# Fitting a helical minibinder to an aromatic site on a polyketide cyclase/dehydrase

Aromatic rings and aliphatic side chains offer a binder plenty of surface to bury, but covering them can also strip water from nearby backbone groups and charges, which then need new partners. This site, on a polyketide cyclase/dehydrase from Glycomycetaceae, posed that problem to a 64-residue minibinder. All structures and binding effects described here were computed, and none was measured.

Target sequence, possibly a single domain of the protein: MKPKFEATAILELPLAQAEAAILDVRTGPPGQGHVWLLGDTTGAVTGGPQRFTAMLGNYRLTVDVDRERRTIATQGGWWYRGEYALEPAGPHTRVTHRVYNVAGPATRWGVPLANRLFIGFQAQTRASFADTVRDMGKRLGCRVSLPDPVAT

Starting binder: QDFDSVKDYVADVLLRVIDEDIINGNGKKYKELGLNSKEKILEYFEKHPDEVKKAYEEVMKEYQ

Predicted complex (target, then binder):
């Protein structure tokens, strides 16, 4: 399946440290479960060791962690699957974000229609990715670099 | 497939798309426009009937 969105960034931090934080998922009831990627808004976390269910307010998200591939993905109940992949970039870490439309064939057209009518999905997703990467840098105490949109 | 006959269903699908976009942090513009309600989506359809019908038909051709 081809992603609807793909972008990369550099975290000026060793891969092992980025991986330990970004892929951090721990089960627990509300207040004790943890998904580092989702931050302070994470509620209860159940499941594992690779597929978890996390609560974000009233919403139930699937969280998939693959430590061999160094990926973490969050998926809503219908169409949105967002993935972060980590790989070395010299002494630093390359973070790649990919968004997939995983709706079934009967409703997969909904995302392109919404994007055509209301707002640019690419521009919104790129802005959200930039905000997420900057937050990662702040939380990890490292500089971040965002590539030009064309490079991705 | 004729858009007028499926208009209500299309609004339901778009609402669900928007709701998941909001969950994933992409929904600021939708919230500002009030498009996170079915009533407002249907109102948008009424205000822009030719544009919406054309977009639906073009998208459905790509996803057939």
């Amino acid at each position: 399946m081809k992603p609807k969105f793909e972008a990369t960034a550099i975290l000026e931090l060793p891969l092992a440290q980025a991986e330990a934080a970004i892929l951090d998922v721990r089960t627990g009831p509300p207040g004790q479960g943890h998904v580092w990627l989702l931050g302070d808004t994470t509620g209860a976390v159940t499941g594992g060791p690779q597929r978890f269910t996390a609560m974000l307010g009233n919403y139930r998200l699937t969280v998939d962690v693959d430590r061999e591939r160094r990926t973490i993905a969050t998926q809503g109940g219908w169409w949105y699957r967002g993935e972060y992949a980590l790989e070395p970039a010299g002494p630093h870490t390359r973070v790649t974000h990919r968004v997939y439309n995983v709706a079934g064939p009967a409703t997969r057209w909904g995302v392109p229609l919404a994007n055509r009518l209301f707002i640019g999905f690419q521009a919104q997703t790129r802005a959200s990715f930039a905000d997420t990467v900057r937050d990662m840098g702040k939380r990890l105490g490292c500089r971040v670099s965002l590539p030009d949109p064309v490079a991705t | 497939q004729d858009f007028d006959s499926v208009k209500d269903y299309v609004a339901d699908v778009l609402l669900r798309v928007i709701d998941e976009d909001i969950i994933n942090g992409n929904g600021k513009k939708y919230k500002e426009l009030g498009l996170n309600s079915k009533e407002k989506i249907l109102e948008y359809f009424e205000k822009h009937p030719d544009e919406v019908k054309k977009a639906y038909e073009e998208v459905m051709k790509e996803y057939q």

The binder's first helix lay across the target's W78, W79, W109 and F118, while its fourth helix met the target helix carrying L113, R116 and L117. Each mutant was made from the best design so far and compared with it. All replacements were in the binder.

## 1. N24L and E51K

The N24L/E51K mutant was predicted to be strongly affinity-enhancing. In the first helix, N24 had touched only the target's Y80, whereas leucine also reached Y59 and L61, a nonpolar patch that plausibly suited it better than an amide. In the fourth helix, E51 had grazed the target's L117; lysine lay against it and donated a hydrogen bond to its backbone. Both replacements were carried forward, their separate contributions unknown.

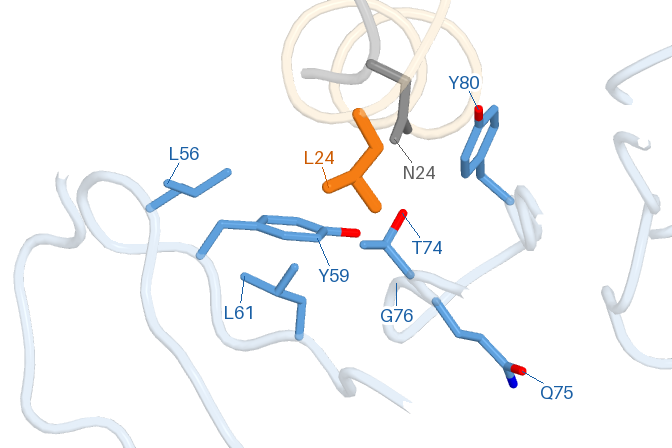
N24L beside target L56, Y59, L61 and Y80, with the old side chain gray, the new one orange and target residues blue. These views use one predicted model apiece and draw its polar contacts as dashes; the description keeps to bonds found in a majority of the models.

## 2. G25A, N26K, K29R and V59T

Together, G25A, N26K, K29R and V59T produced tighter predicted binding. A25 put a methyl group against the target's Y80, while K26 and R29 made backbone hydrogen bonds to its S128 and Q124, respectively. In the fourth helix, T59 gave up valine's contact with target P112 but kept W109 and L113 and hydrogen-bonded to R116. Threonine's mixed character may suit this polar border. All four were kept, though none could be credited alone.

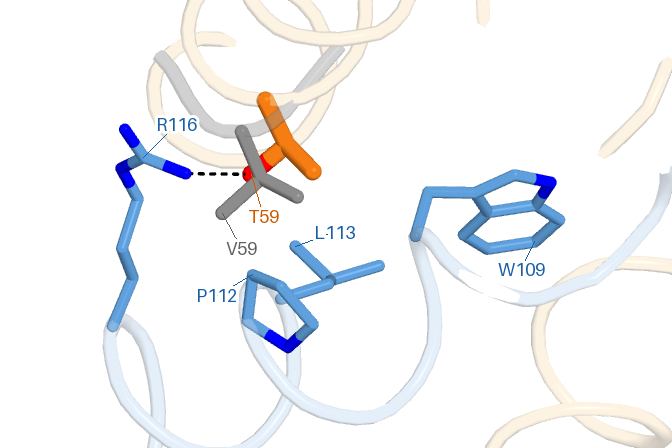
V59T among target W109, P112, L113 and R116.

## 3. I23A

With I23A, the binder's modelled hold on the target was weaker. Alanine still touched the target's Y59 from the first helix, but a methyl group presumably covered less of the ring than isoleucine had. I23 stayed.

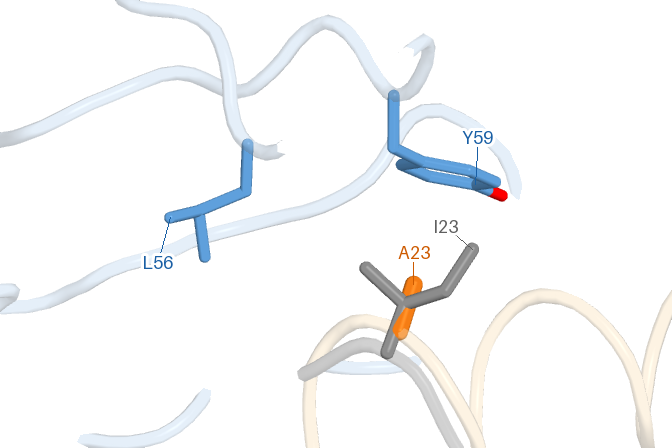
I23A beside target L56 and Y59.

## 4. Y9L, V13I, Y44I and V52Y

Predicted affinity following Y9L, V13I, Y44I and V52Y turned out far lower. L9 lost the contact tyrosine had made with the target's W109. In the third helix, I44 still met target F118 but had no hydroxyl to bond to the L117 backbone, and binder K51 lost its grip on L117 too. I13 and Y52 kept their partners. The lost contacts were plausible causes, and the set was dropped.

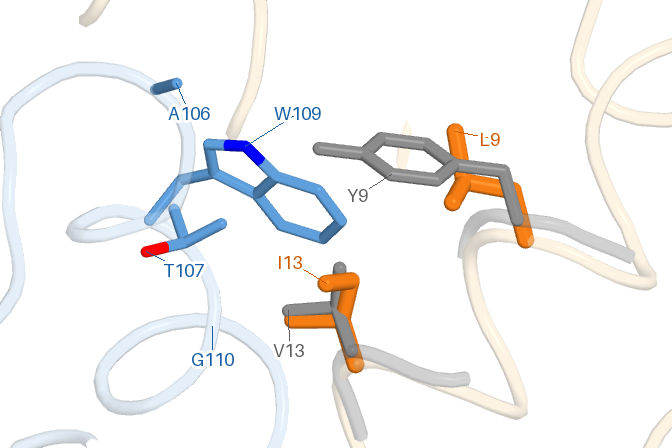
V13I and Y9L near target A106, T107, W109 and G110.

## 5. R16P, L24N, A25G and K26F

The binder with R16P, L24N, A25G and K26F was predicted to fall far short of the best design so far. F26 reached the target's W79, Y80, F121 and Q124, but N24 lost Y59 and G25 lost Y80. Proline may also have distorted the first helix, where neighboring V17 lost its backbone hydrogen bond to target W79. None was retained.

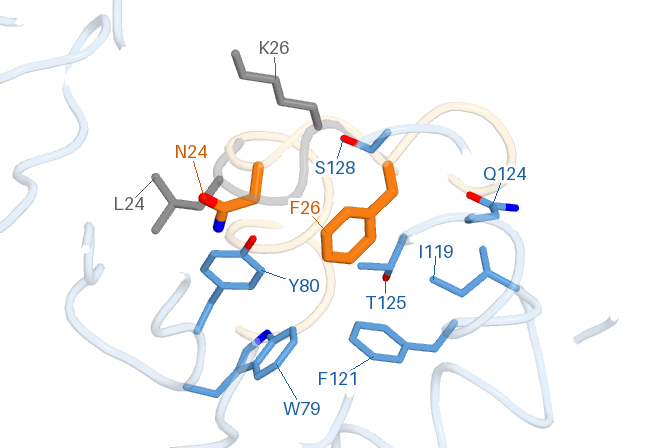
K26F and L24N near target W79, Y80, F121, Q124 and S128.

## 6. R16W and Y63F

For the R16W/Y63F mutant, computed affinity held about steady. W16 rested on the target's W78 as arginine had, and F63, near the binder's C-terminus, kept target R108, W109 and P112. Unless the effects cancelled, neither the charge at 16 nor the hydroxyl at 63 mattered much. The pair was not adopted.

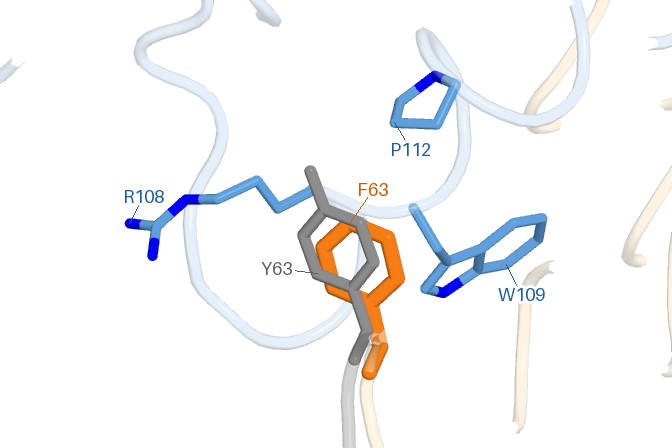
Y63F beside target R108, W109 and P112.

## 7. A55K

Mutant A55K was predicted to be affinity-enhancing. This fourth-helix position touched the target's R116 and L117 both before and after, so no new partner there explained the gain. Lysine's methylene chain may have covered more of them while keeping its charge in water. Elsewhere, binder L24 picked up a contact with target L61. K55 was carried forward.

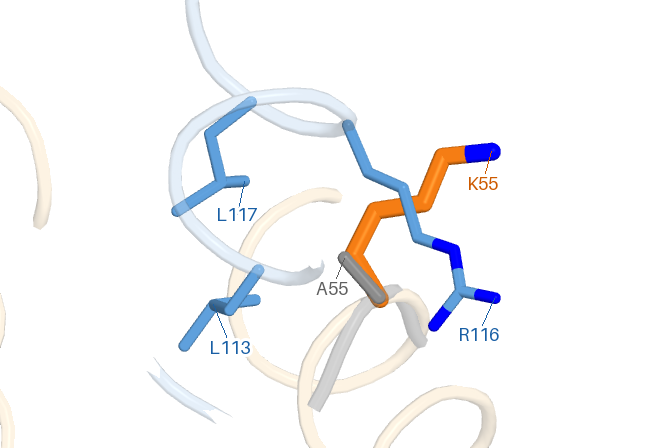
A55K beside target L113, R116 and L117.

## 8. I23A with K55 in place

Repeating I23A on the updated design produced weaker predicted binding. Here isoleucine had reached both L56 and Y59 of the target, and alanine kept only Y59. The agreement between backgrounds suggested that this patch favored a larger nonpolar side chain. I23 was retained.

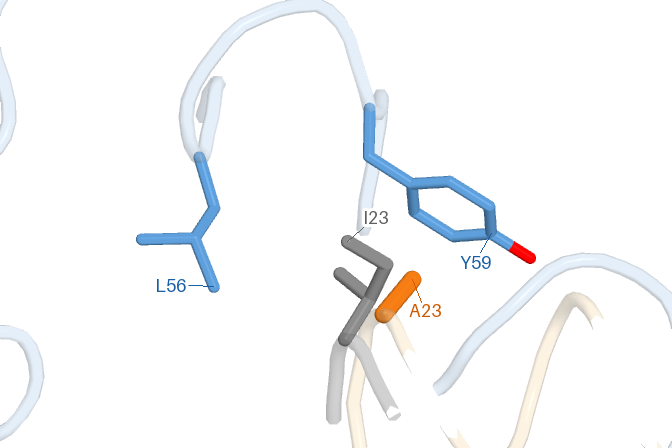
I23A next to target L56 and Y59.

## 9. R16Y and Y30L

In the R16Y/Y30L mutant, the computed hold on the target was weaker. Y16 stayed on the target's W78, while L30, in the second helix, kept target F118 and added F121. The contacts did not explain the decline, and both replacements were discarded.

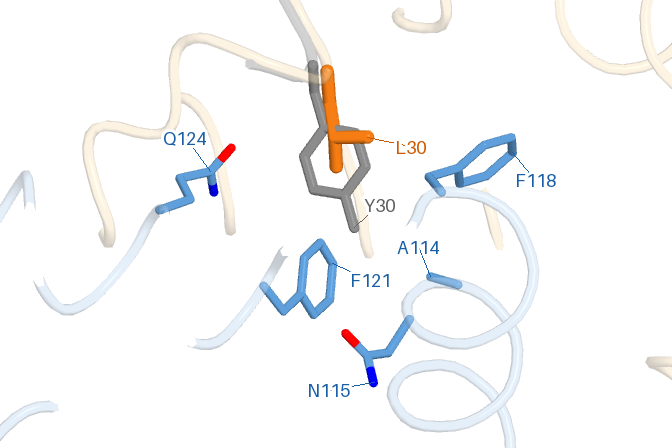
Y30L near target A114, N115, F118, F121 and Q124.

## 10. V13M and A25I

Affinity following V13M and A25I was predicted to be lower. M13 kept valine's target partners, T107 and W109. I25 spread beyond the target's Y80 to W79, F121, Q124 and T125, and made a backbone hydrogen bond to S128. However, binder K26 and Y44 lost their hydrogen bonds to the target, and L24 left L61. The added bulk may have shifted the binder. Neither replacement was kept.

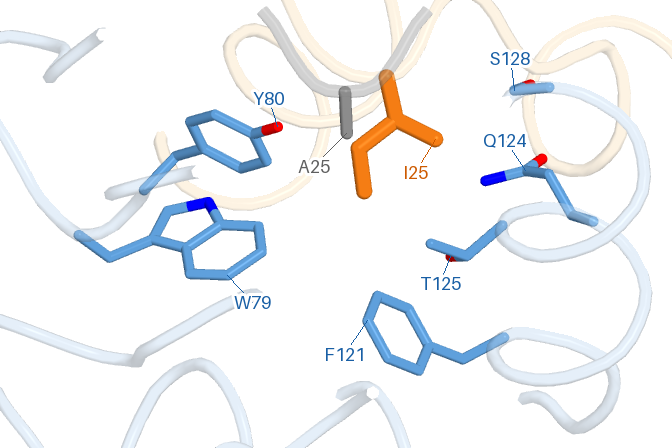
A25I among target W79, Y80, F121, Q124, T125 and S128.

## 11. L14F

The binder with L14F greatly underperformed the best design so far in predicted affinity. From the middle of the first helix, leucine had nestled against the target's L113, A114 and F118. Phenylalanine added L117, but binder Y44 lost its hydrogen bond to that residue's backbone. The rigid ring was probably too large for the space, and L14 stayed.

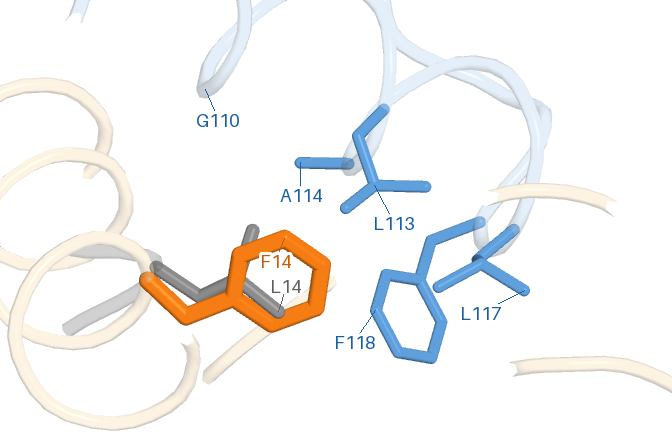
L14F among target G110, L113, A114, L117 and F118.

## 12. I18L

For the I18L mutant, modelled affinity declined. Both isomers touched the target's F118 from the first helix, and the only contact lost was between binder L24 and target L61. Isoleucine's branching may have fitted the ring better, though the contacts left this open. I18 stayed.

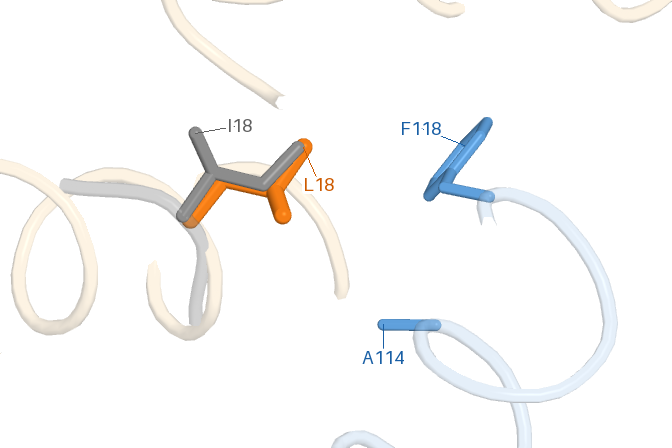
I18L beside target A114 and F118.

## 13. K26E

Mutant K26E was predicted to be strongly affinity-lowering. In the loop after the first helix, K26 had made a backbone hydrogen bond to the target's S128. Glutamate touched S128 without that bond and brought its negative charge close to target D131. Repulsion between the carboxylates was a likely cause, and K26 was retained.

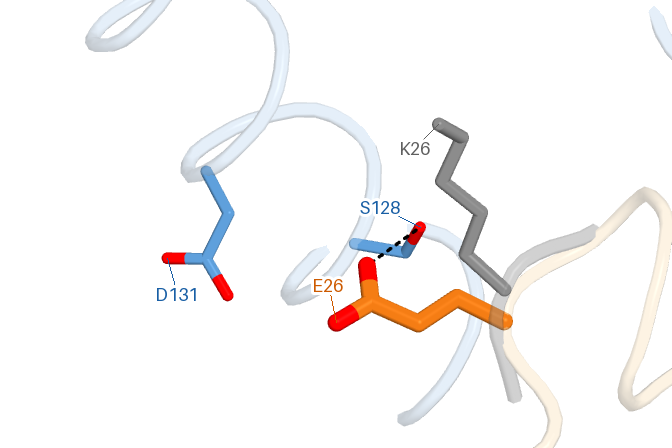
K26E near target S128 and D131.

## 14. E62D

E62D left predicted binding essentially unaltered. Both acids formed a salt bridge from the fourth helix to the target's R116, whose flexible side chain could presumably accommodate the shorter partner. With nothing gained, E62 stayed.

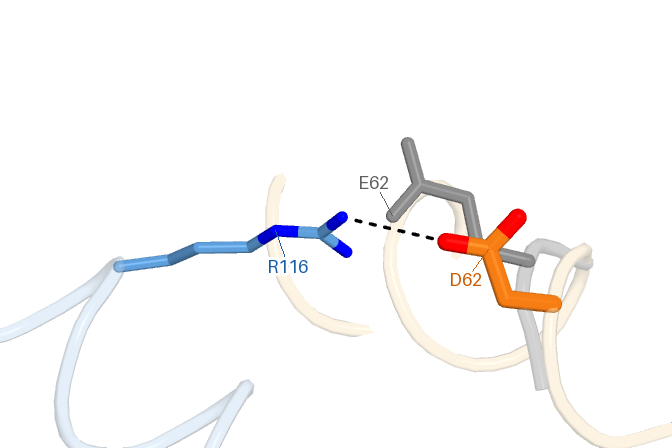
E62D facing target R116.

## 15. R16I, V17H, L35F and Y56E

With R16I, V17H, L35F and Y56E, the predicted hold was far weaker. The binder could not be placed reliably, so its new contacts were unknown. Previously, R16 had met the target's W78, L35 its F118 and Y56 its L113, while V17 had sat against W79, G110 and V111. Polar histidine and charged glutamate may have suited those nonpolar surroundings poorly. The set was dropped.

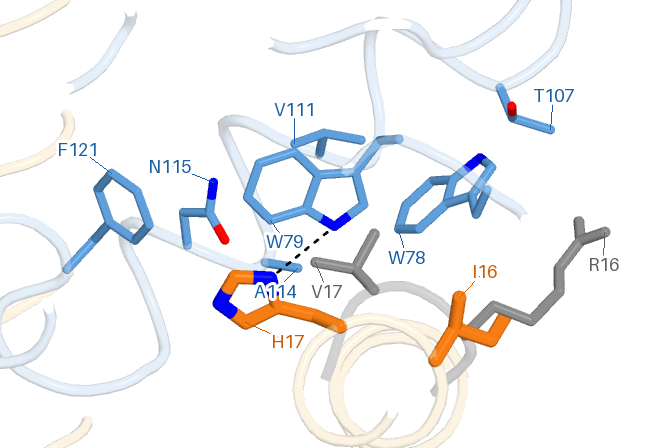
V17H and R16I with target W78, W79, T107, V111, A114, N115 and F121.

## 16. L14Q and I23L

Computed affinity following L14Q and I23L turned out far lower. L23 kept the target's L56 and Y59. Q14 kept leucine's partners and added hydrogen bonds to the backbone of target G110 and A114, but these may not have repaid the cost of taking an amide out of water. Its effect was not isolated, and neither replacement was kept.

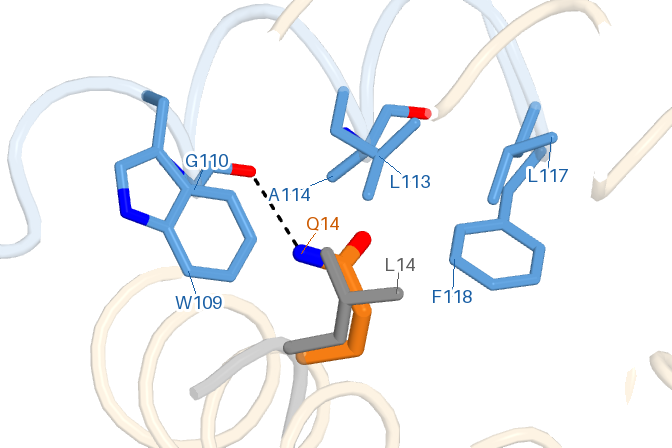
L14Q among target W109, G110, L113, A114, L117 and F118.

## 17. R16E, I23G, L24N and K55A

The binder with R16E, I23G, L24N and K55A was predicted to trail the best design so far by a wide margin. E16 and A55 kept their partners, but the end of the first helix shifted. G23 left the target's L56 and Y59, and N24 traded L61 and Y80 for hydrogen bonds to T125 and S128. Binder E20 also lost its bond to the target's G77 backbone. Lost nonpolar coverage probably contributed, and the mutant was set aside.

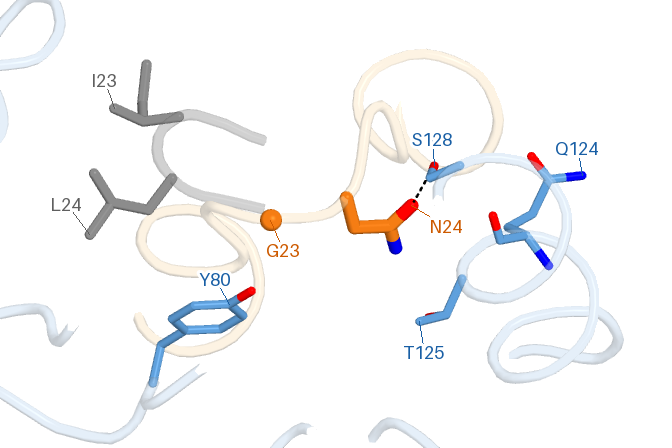
L24N and I23G near target Y80, Q124, T125 and S128, with the old binder laid onto the new pose.

## 18. R16I, D19F, Y44F and T59D

For the mutant carrying R16I, D19F, Y44F and T59D, predicted affinity declined sharply. I16 stayed on the target's W78, and position 19 still had no lasting partner. F44 lacked the hydroxyl that had bonded to the target's L117 backbone. D59 formed a salt bridge with target R116 but left W109 and L113, while binder E58 replaced E62 as another partner of R116. The new charge pairs apparently could not offset the losses, and none of the replacements was kept.

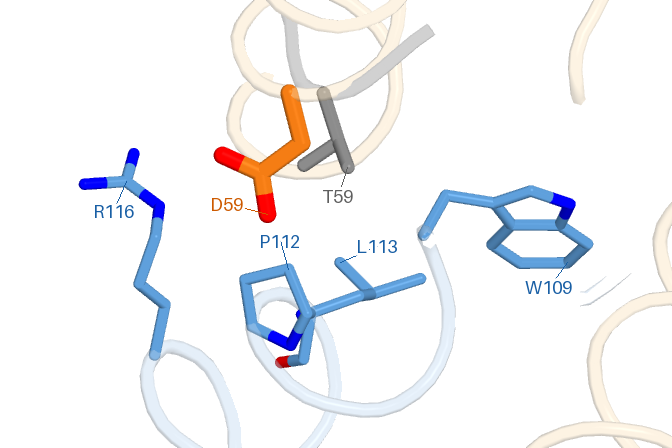
T59D among target W109, P112, L113 and R116.

## 19. I18V, D19L, E20D and A25D

The mutant combining I18V, D19L, E20D and A25D was predicted to be affinity-lowering. V18 no longer reached the target's F118, and L19 only brushed Y59 and W78. D20 preserved glutamate's hydrogen bonds to the target backbone from G77 to Y80 and added one to Y59, while D25 exchanged Y80 for a hydrogen bond to Q124. Reduced contact with the rings may explain the decline. The set was dropped.

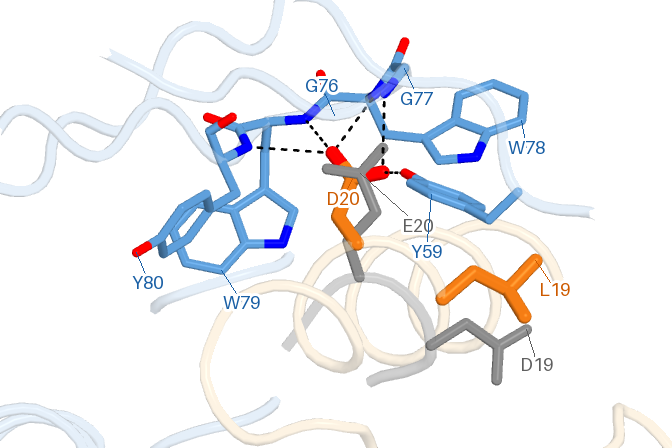
E20D and D19L beside target Y59, G76, G77, W78, W79 and Y80.

## The final design

The best design overall was mutant 7, carrying N24L, G25A, N26K, K29R, E51K, A55K and V59T. It was predicted to bind far better than the starting binder, with a confidently modelled interface.

Final binder: QDFDSVKDYVADVLLRVIDEDIILAKGKRYKELGLNSKEKILEYFEKHPDKVKKKYEETMKEYQ

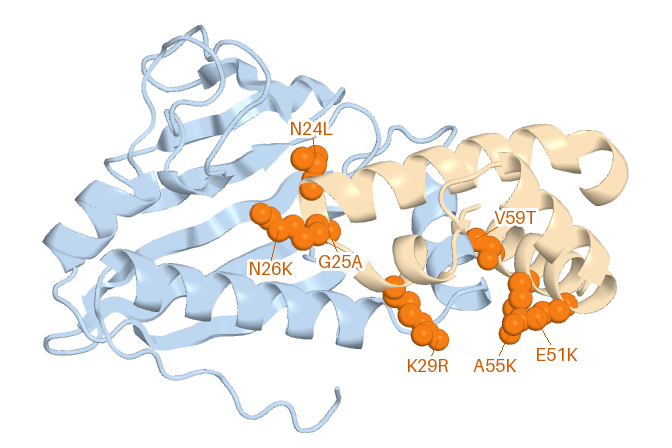
The final complex, with the target pale blue, the binder pale orange and side chains that differ from the start as orange spheres.

## What this target wants from a binder

The predictions favor closely fitted nonpolar side chains along the binder's first helix. Single replacements supported leucine over phenylalanine at 14, facing target L113, A114 and F118; isoleucine over leucine at 18, against F118; and isoleucine over alanine at 23, against L56 and Y59. Combined replacements gave less direct support for Y9 on target W109, V17 by W79, L24 on L61 and Y80, and a small A25 beside Y80.

Among polar contacts, the modelled interface favors an acid at binder position 20 facing the target's G77–Y80 backbone, and a tyrosine at 44 bonding to the L117 backbone, though neither was tested alone. Around target R116 and L117, the predictions favor lysine over alanine at 55, accept either acid at 62, and support K51 and T59 as parts of combinations.

They argue against a negative charge at binder position 26 near target D131, against excess bulk at 14, and against giving up nonpolar coverage merely to add a hydrogen bond or salt bridge.